User: What surface does this antibody Fv cover on its target, a FeoA family protein from Cytophagales?

The target sequence is MSNSRFTADMATPHQKMEIQDIQNSDIAVKLLEMGFMPGKTLTLLYIAPLGDPLAFQLGDSMIALRKKEAQMVGVSHMKLVVQ

The starting Fv is VH: QVQLVQSGAEVKKPGASVKVSCKASGYSFTNSIISWVRQAPGQGLEWMGVIFGNGIPFYAQKLQGRVTMTTDTSTSTAYMELRSLRSDDTAVYYCARFYETGLDVWGQGTTVTVSS VL: DIQMTQSPSSLSASVGDRVTITCRASEDIGKYLSWYQQKPGKAPKLLIYAASTLQTGVPSRFSGSGSGTDFTLTISSLQPEDFATYYCQQVYIGETFGQGTKLEIK

Co-folded model of the target and the binder:
């Protein structure tokens, strides 16, 4: 049971997610500069052929990440609140 | 009111290049996703690639190296350039908006004829 | 690449008939499938997206179903204006069109 972390590259199109953490120091700076921060909503919009790169909606911005970069973005699924 | 209007028909010789324009109106281009699709005479639809409003393109592997897709946000226009044309590049070329898992708005098509 | 196979490649039907066109994906694409209608000399028109969601302005006689690898477009009562070629398209990873199904009204 070694796969306990969900990352942005594991999403399917139109899946909404919340950013939980950003892994790794070198890539983390680039991701933070693009606006990837814990608490932000992230939606996968498009998966390019061969599965790489992936395009995301982050707030009002559309941002493409390489699969390796998306693997550094820890996320959780966003659940609907049923009333 | 969302429209995509493409440039006019082109006749080219083998080895030349063609650049087709696709002007968007009626919506915000900056978050646009535009797919390019072509259709040879009597044939089906073939996806060529996609370009995002921020200028990032993704190309079909078959066309990698021969196609360039660009945008001009100041004119809300997407461009597709195909180089080293061959007779089997004769087709109608479409741009279409990718929105909520479908191509919901299409340009009128641009006929490109490549003849020797 | 994900391959899309449509059946049949062509068919003839009468006004009022129920028509079914199928599309099969080479791998599981969930519900990431759309259907298009194309009339001669015209650009394609989106009919259905997300396998079963009807695009605004499309008549209710059109419906889509399926998920995973097997998908169906149904026209419940064929009208004269439904003469066209129909394409499915996967939009899970990249975009891939099926080969098309030509529907002739007889």
């Amino acid at each position: 049971m070694s796969n306990s972390r969900f990352t942005a590259d594991m999403a399917t199109p139109h899946q909404k997610m919340e950013i939980q953490d950003i892994q790794n120091s070198d890539i983390a700076v680039k991701l933070l500069e693009m606006g990837f921060m814990p608490g932000k909503t992230l939606t996968l919009l498009y998966i390019a052929p061969l599965g790489d790169p992936l395009a995301f909606q982050l707030g009002d911005s559309m941002i493409a990440l390489r699969k390796k970069e998306a693997q550094m973005v820890g996320v959780s699924h966003m659940k609907l609140v049923v009333q | 009111q969302v429209q995509l209007v493409q440039s006019g028909a082109e006749v080219k010789k083998p080895g030349a290049s063609v650049k087709v324009s696709c002007k968007a109106s009626g919506y915000s281009f900056t978050n646009s996703i535009i797919s390019w699709v072509r259709q040879a005479p009597g044939q089906g639809l073939e996806w060529m690639g996609v370009i995002f409003g921020n200028g990032i393109p993704f190309y079909a592997q078959k066309l990698q190296g021969r196609v360039t897709m660009t945008t001009d946000t100041s004119t809300s226009t997407a461009y597709m350039e195909l180089r080293s044309l061959r007779s089997d590049d004769t087709a109608v070329y479409y741009c279409a908006r990718f929105y909520e898992t479908g191509l919901d708005v299409w340009g009128q098509g641009t006929t490109v004829t490549v003849s020797s | 690449d994900i391959q899309m196979t449509q059946s049949p490649s062509s068919l003839s039907a009468s006004v009022g008939d129920r028509v079914t066109i199928t599309c099969r994906a080479s791998e599981d694409i969930g519900k990431y499938l759309s259907w298009y209608q194309q009339k001669p000399g015209k650009a394609p028109k989106l009919l259905i997206y997300a396998a079963s969601t009807l695009q605004t302005g499309v008549p209710s006689r059109f419906s889509g179903s399926g998920s995973g690898t097997d998908f169906t477009l149904t026209i419940s009562s064929l009208q004269p204006e439904d003469f066209a070629t129909y394409y499915c398209q996967q939009v899970y990873i990249g975009e891939t069109f099926g080969q098309g199904t030509k529907l002739e009204i007889k």

Reply: It covers a largely hydrophobic patch of strands bearing Tyr46, Ile47, Ala55, Met62 and Ala64, the loop around Pro49, and a neighboring stretch from Thr12 to His14. Target residues have no prefix, while H: and L: mark the binder's heavy and light chains, each numbered sequentially. All structures here are computed rather than measured, as is every verdict on whether binding rises, falls or holds.

User: What does H:Asn31Thr + L:Gly30Lys do?

Reply: H:Asn31 in CDR-H1 grazes Asp60 and Met62, and L:Gly30 in CDR-L1 has no stable contact. The pair is predicted to boost binding and becomes the incumbent, the best design so far, on which new variants are built. The threonine only brushes Met62 and the lysine finds no steady partner, but H:Phe52 gains Leu45 and H:Phe58 gains Ala55. The benefit may come from better seating of CDR-H2, though neither mutation can be credited alone.

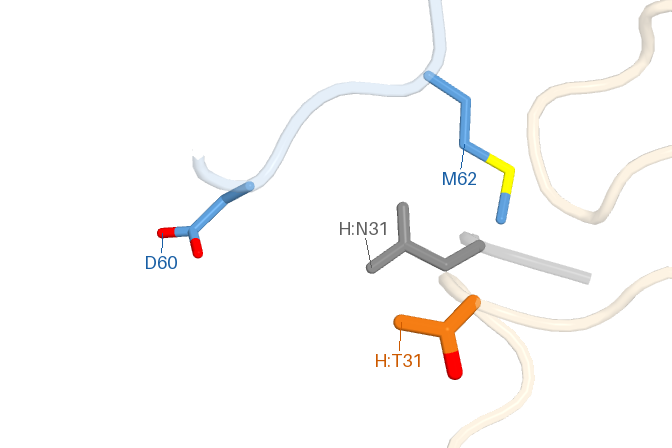
H:Asn31Thr is shown near Asp60 and Met62, with the old side chain gray, the new one orange and target residues blue. These views use one predicted model apiece and draw its polar contacts as dashes; the text follows the consensus of the predictions, so the two can differ.

User: And H:Ser32Tyr + H:Val50Arg?

Reply: H:Ser32 skims Met62, while H:Val50 in CDR-H2 packs against Tyr46. This variant is computed to be highly unfavorable. No reliable binding pose emerges. A long, charged arginine may fit poorly where a small valine meets the ring, but the bulky tyrosine could also be responsible.

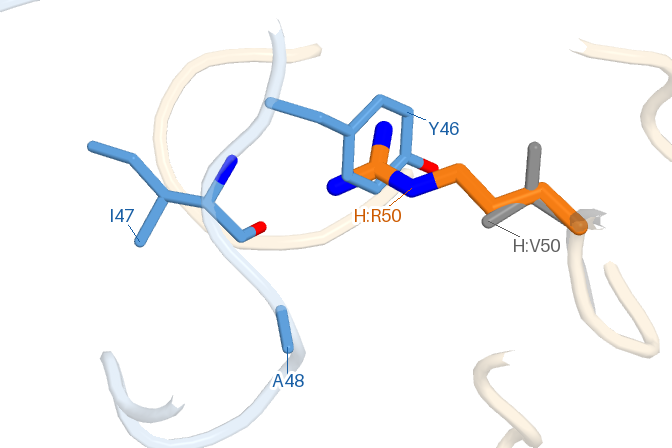
H:Val50Arg is overlaid on the earlier pose beside Tyr46, Ile47 and Ala48.

User: What about H:Phe52Trp + H:Phe98Met?

Reply: H:Phe52 lies against Leu45, Tyr46, Ala55 and Met62, and H:Phe98 in CDR-H3 against Tyr46. Together the mutations are predicted to diminish binding sharply. The complex cannot be modelled with confidence. Both replacements are hydrophobic, which suggests that shape matters around Tyr46.

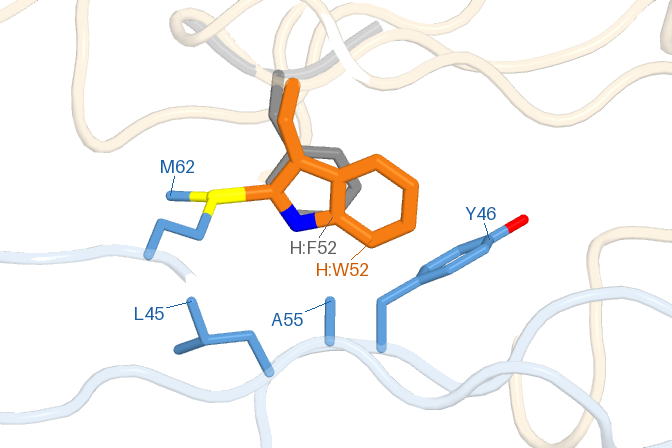
H:Phe52Trp is shown with Leu45, Tyr46, Ala55 and Met62.

User: How does L:Val91Gly + L:Ile93Thr fare?

Reply: Both sit in CDR-L3, where L:Val91 hardly reaches Pro13 and L:Ile93 rests on Ile47 and Pro49. The change is computed to be strongly unfavorable. The glycine still grazes Pro13, but the threonine keeps only Ile47, and H:Phe52 loses Leu45. Less hydrophobic cover for Pro49 or a floppier loop could explain it.

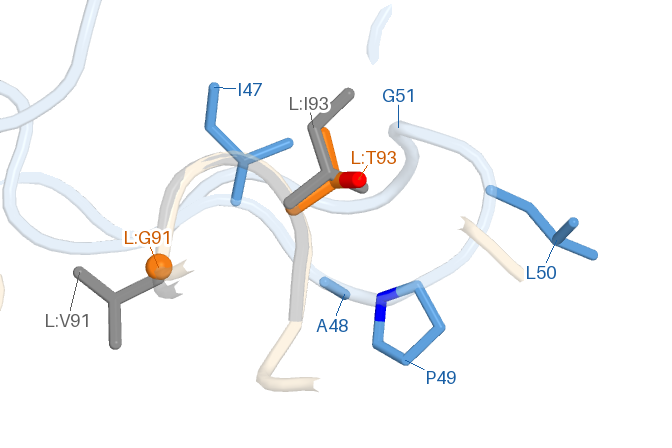
L:Ile93Thr + L:Val91Gly is shown by the target segment from Ile47 to Gly51.

User: What happens with H:Phe98Leu + L:Ile93Trp?

Reply: These replace the phenylalanine on Tyr46 and the isoleucine on Ile47 and Pro49. The variant is predicted to diminish binding greatly. Its placement on the target is uncertain. Leucine gives up an aromatic face and tryptophan may crowd the Pro49 loop, but their effects cannot be separated.

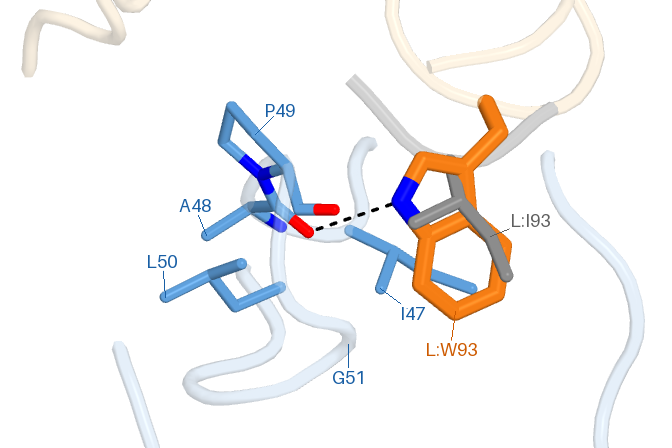
L:Ile93Trp is shown alongside Ile47, Ala48 and Pro49.

User: What does H:Pro57Thr do?

Reply: H:Pro57 lies in CDR-H2 with no lasting target contact. Its replacement is predicted to boost binding greatly, making this the incumbent. The threonine has no steady contact either, but neighboring H:Ile56 gains Met62 and Ile63, and H:Ile33 gains Leu45. Removing proline's backbone constraint plausibly lets the loop settle against the strands.

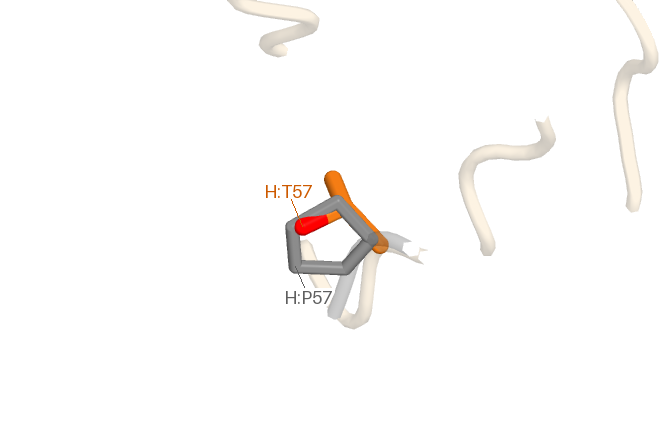
H:Pro57Thr is shown with no target residue close enough to draw.

User: And H:Thr30Ser?

Reply: H:Thr30 in CDR-H1 makes only glancing contact with Met62. The mutation is computed to be about neutral, so the incumbent stays. Serine brushes Met62 in the same way, suggesting that the lost methyl group contributes little.

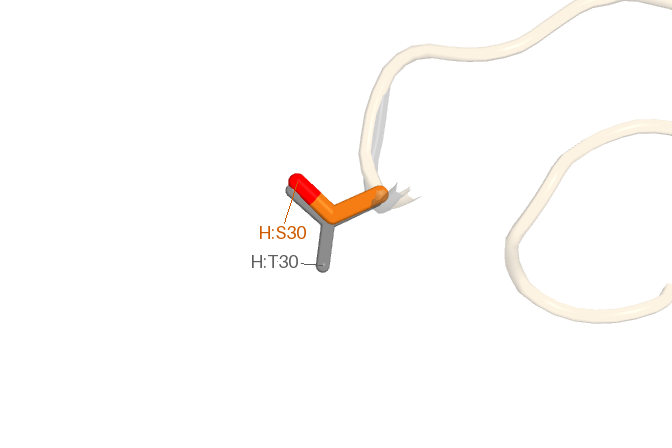
H:Thr30Ser appears without any target residue in drawing range.

User: How about H:Val50Met + L:Ile93Met?

Reply: The valine contacts Tyr46, and the isoleucine contacts Ile47 and Pro49. This pair is computed to be very unfavorable. No dependable pose is found. Methionine is hydrophobic but long and flexible, so one or both sites may need a compact, branched side chain.

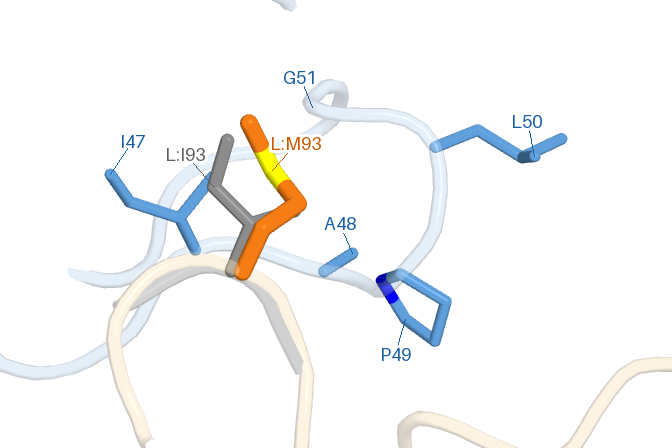
L:Ile93Met is superimposed on the earlier pose near Ile47, Ala48 and Pro49.

User: What comes of H:Ser28Asn?

Reply: H:Ser28 in CDR-H1 has no consistent target contact. Binding is predicted to stay about the same, and the mutation is not kept. Asparagine also finds no partner, as expected for a polar swap outside the interface.

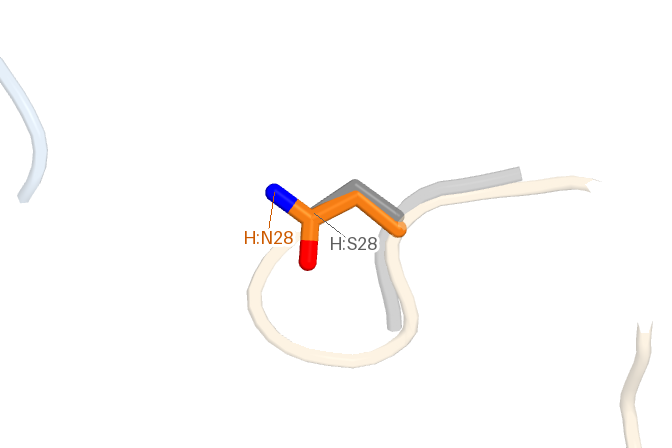
H:Ser28Asn is shown with no target residue near enough to include.

User: What about H:Thr101Ile + H:Gly102Arg?

Reply: In the incumbent's CDR-H3, H:Thr101 just brushes His14 and H:Gly102 has no steady contact. The pair is computed to be favorable and becomes the incumbent. The isoleucine packs against Pro13, while the arginine has no stable target partner. A nonpolar side chain meeting the proline ring is a plausible reason, although arginine could contribute indirectly.

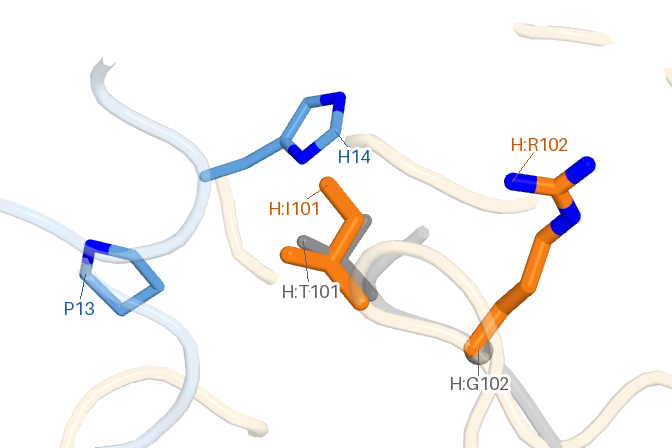
H:Thr101Ile + H:Gly102Arg is shown with Pro13 and His14.

User: And H:Phe58Leu + L:Tyr32Val?

Reply: H:Phe58 spans Tyr46, Ala48, Pro53 and Ala55. L:Tyr32 packs on Thr12 and Pro13, hydrogen bonding to the former and to the backbone of the latter. The variant is predicted to diminish binding severely. Leucine loses Ala55, valine loses all of tyrosine's contacts, and H:Ile56 slips off Met62. The missing hydrogen bonds probably matter, though the smaller leucine may share the blame.

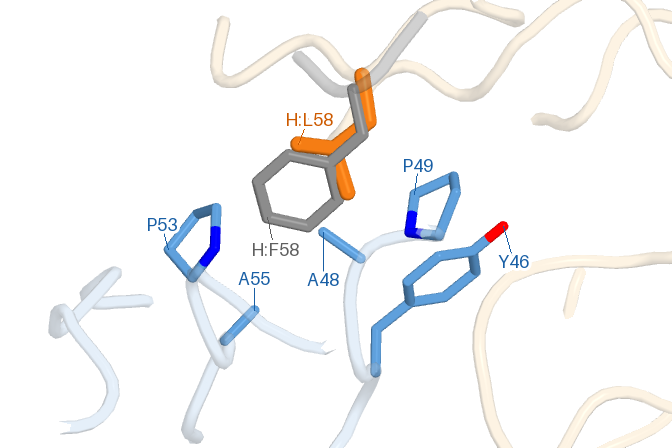
H:Phe58Leu is shown among Tyr46, Ala48, Pro49, Pro53 and Ala55.

User: How does H:Gly53Thr + H:Tyr59Leu fare?

Reply: In CDR-H2, H:Gly53 grazes Met62 and H:Tyr59 grazes Pro49. The pair is computed to be roughly neutral, leaving the incumbent in place. Both new residues make the same faint contacts, so these peripheral positions seem to have some latitude.

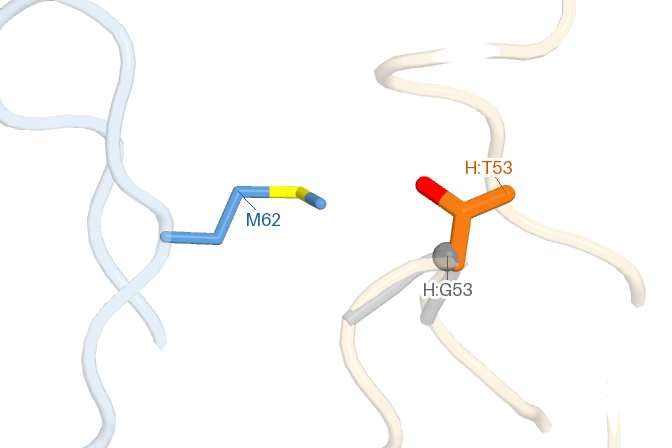
H:Gly53Thr is shown next to Met62.

User: What does H:Phe98Val + L:Val91Asn do?

Reply: H:Phe98 leans on Tyr46, and L:Val91 lightly touches Pro13. The combination is predicted to diminish binding. Asparagine keeps the marginal Pro13 contact, but the new valine has no steady hold on the target, probably because it is too short to reach Tyr46.

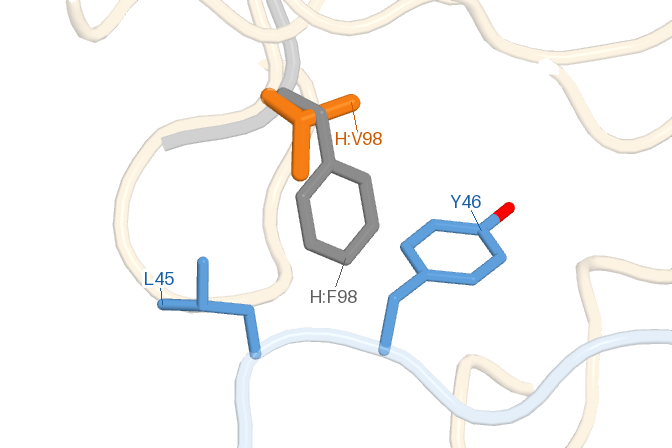
H:Phe98Val is shown near Leu45 and Tyr46.

User: And L:Glu95Gln?

Reply: L:Glu95 in CDR-L3 both packs against Tyr46 and hydrogen bonds to it. The mutation is computed to be strongly unfavorable. Glutamine keeps the packing but loses the bond, while H:Phe98 loses Tyr46 and H:Ile56 loses Met62. A carboxylate accepts a hydrogen bond from a tyrosine hydroxyl more strongly than an amide does, and that bond may position the ring for its other partners.

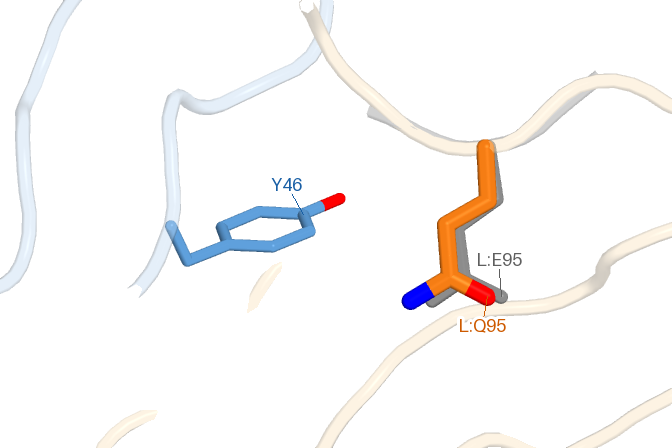
L:Glu95Gln is shown beside Tyr46.

User: What about H:Ile56Asn + L:Gly94Gln?

Reply: H:Ile56 covers Met62, Ile63 and Ala64, and L:Gly94 forms a backbone-to-backbone hydrogen bond with Ile47. The pair is predicted to diminish binding drastically. The modelled complex is unreliable. Asparagine is a poor match for a nonpolar strand surface, and glutamine may obstruct the close backbone approach, so either could be the cause.

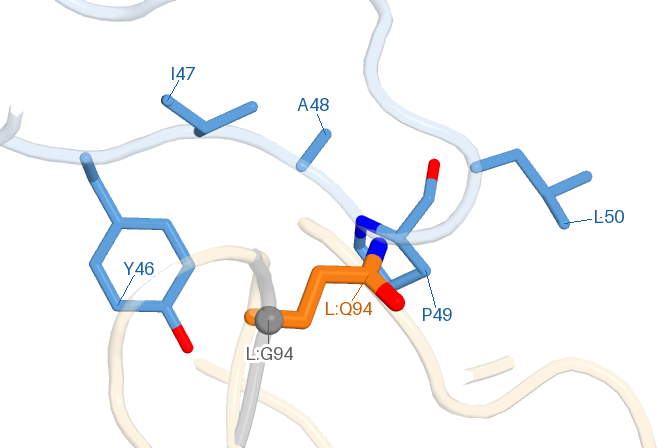
L:Gly94Gln is laid onto the earlier pose by the segment from Tyr46 to Leu50.

User: What happens with H:Ile33Phe + L:Tyr92Trp?

Reply: H:Ile33 in CDR-H1 contacts Leu45, and L:Tyr92 in CDR-L3 sits against Thr12 and Pro13. This variant is computed to be highly unfavorable. Phenylalanine adds Tyr46 and Met62 and tryptophan retains both partners, yet H:Asn54 and H:Ile56 lose their packing on Met62. The extra bulk may displace CDR-H2, so new contacts need not mean a better fit.

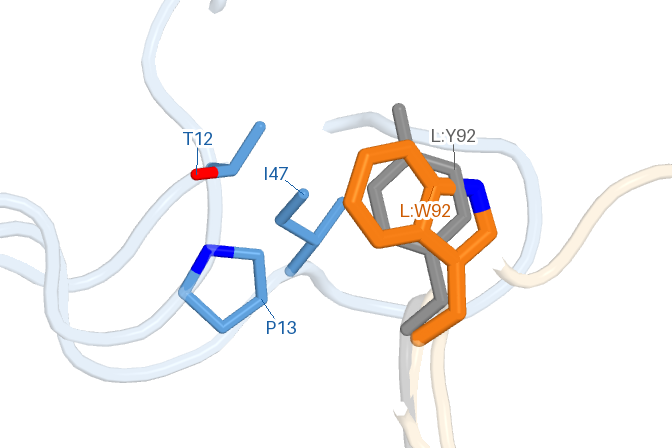
L:Tyr92Trp is shown with Thr12, Pro13 and Ile47.

User: What does H:Phe98Val do by itself?

Reply: Here only the ring that rests on Tyr46 is replaced. That is predicted to diminish binding. Valine again has no steady contact, and H:Ile33 loses Leu45. This mutation could therefore account for the decline seen with L:Val91Asn, and it suggests that the phenylalanine's reach matters.

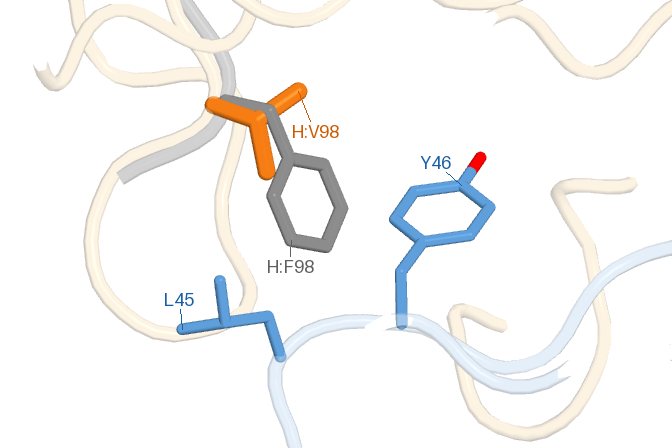
H:Phe98Val is shown on its own with Leu45 and Tyr46.

User: And L:Gly94Phe?

Reply: The glycine's contact is its backbone hydrogen bond with Ile47. The mutation is computed to be very unfavorable. No trustworthy pose results. As with the glutamine variant, there may be no room for a large side chain, or the loop may need a backbone shape that glycine adopts most easily.

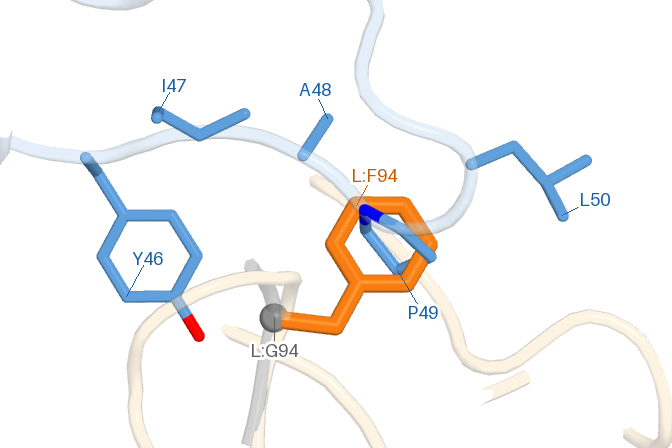
L:Gly94Phe is overlaid on the earlier pose near Tyr46, Ile47 and Pro49.

User: Which design is best overall?

Reply: It carries H:Asn31Thr + H:Pro57Thr + H:Thr101Ile + H:Gly102Arg + L:Gly30Lys. These mutations are predicted to boost binding greatly over the start, with a confidently modelled interface in which L:Lys30 also packs on Thr12 and H:Glu100 on His14.

Its sequence is VH: QVQLVQSGAEVKKPGASVKVSCKASGYSFTTSIISWVRQAPGQGLEWMGVIFGNGITFYAQKLQGRVTMTTDTSTSTAYMELRSLRSDDTAVYYCARFYEIRLDVWGQGTTVTVSS VL: DIQMTQSPSSLSASVGDRVTITCRASEDIKKYLSWYQQKPGKAPKLLIYAASTLQTGVPSRFSGSGSGTDFTLTISSLQPEDFATYYCQQVYIGETFGQGTKLEIK

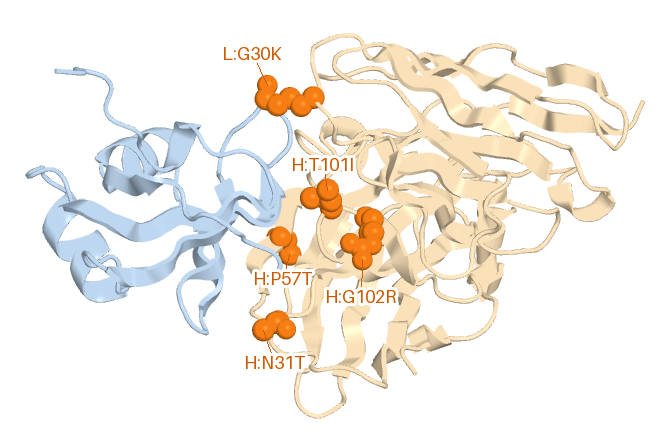
The final complex shows the target in pale blue, the binder in pale orange and the side chains that differ from the start as orange spheres.

User: So what does this target want from a binder?

Reply: The predictions favor a close fit around Tyr46, with the carboxylate of L:Glu95 bonding to it, the ring of H:Phe98 against it and glycine at L:94 pairing with the Ile47 backbone. Single mutations support these three choices.

Evidence from paired mutations is less certain. It favors branched hydrophobic residues at H:Ile33, H:Val50, H:Ile56 and L:Ile93, phenylalanines at H:52 and H:58 over the strands, and tyrosines at L:32 and L:92 on Thr12 and Pro13, with H:Ile101 also covering that proline.

The computed gains come from the rim, above all from threonine in place of proline at H:57. The predictions argue against enlarging or shortening the central side chains, making the hydrophobic contacts polar, neutralizing L:Glu95 or putting a large side chain at L:94.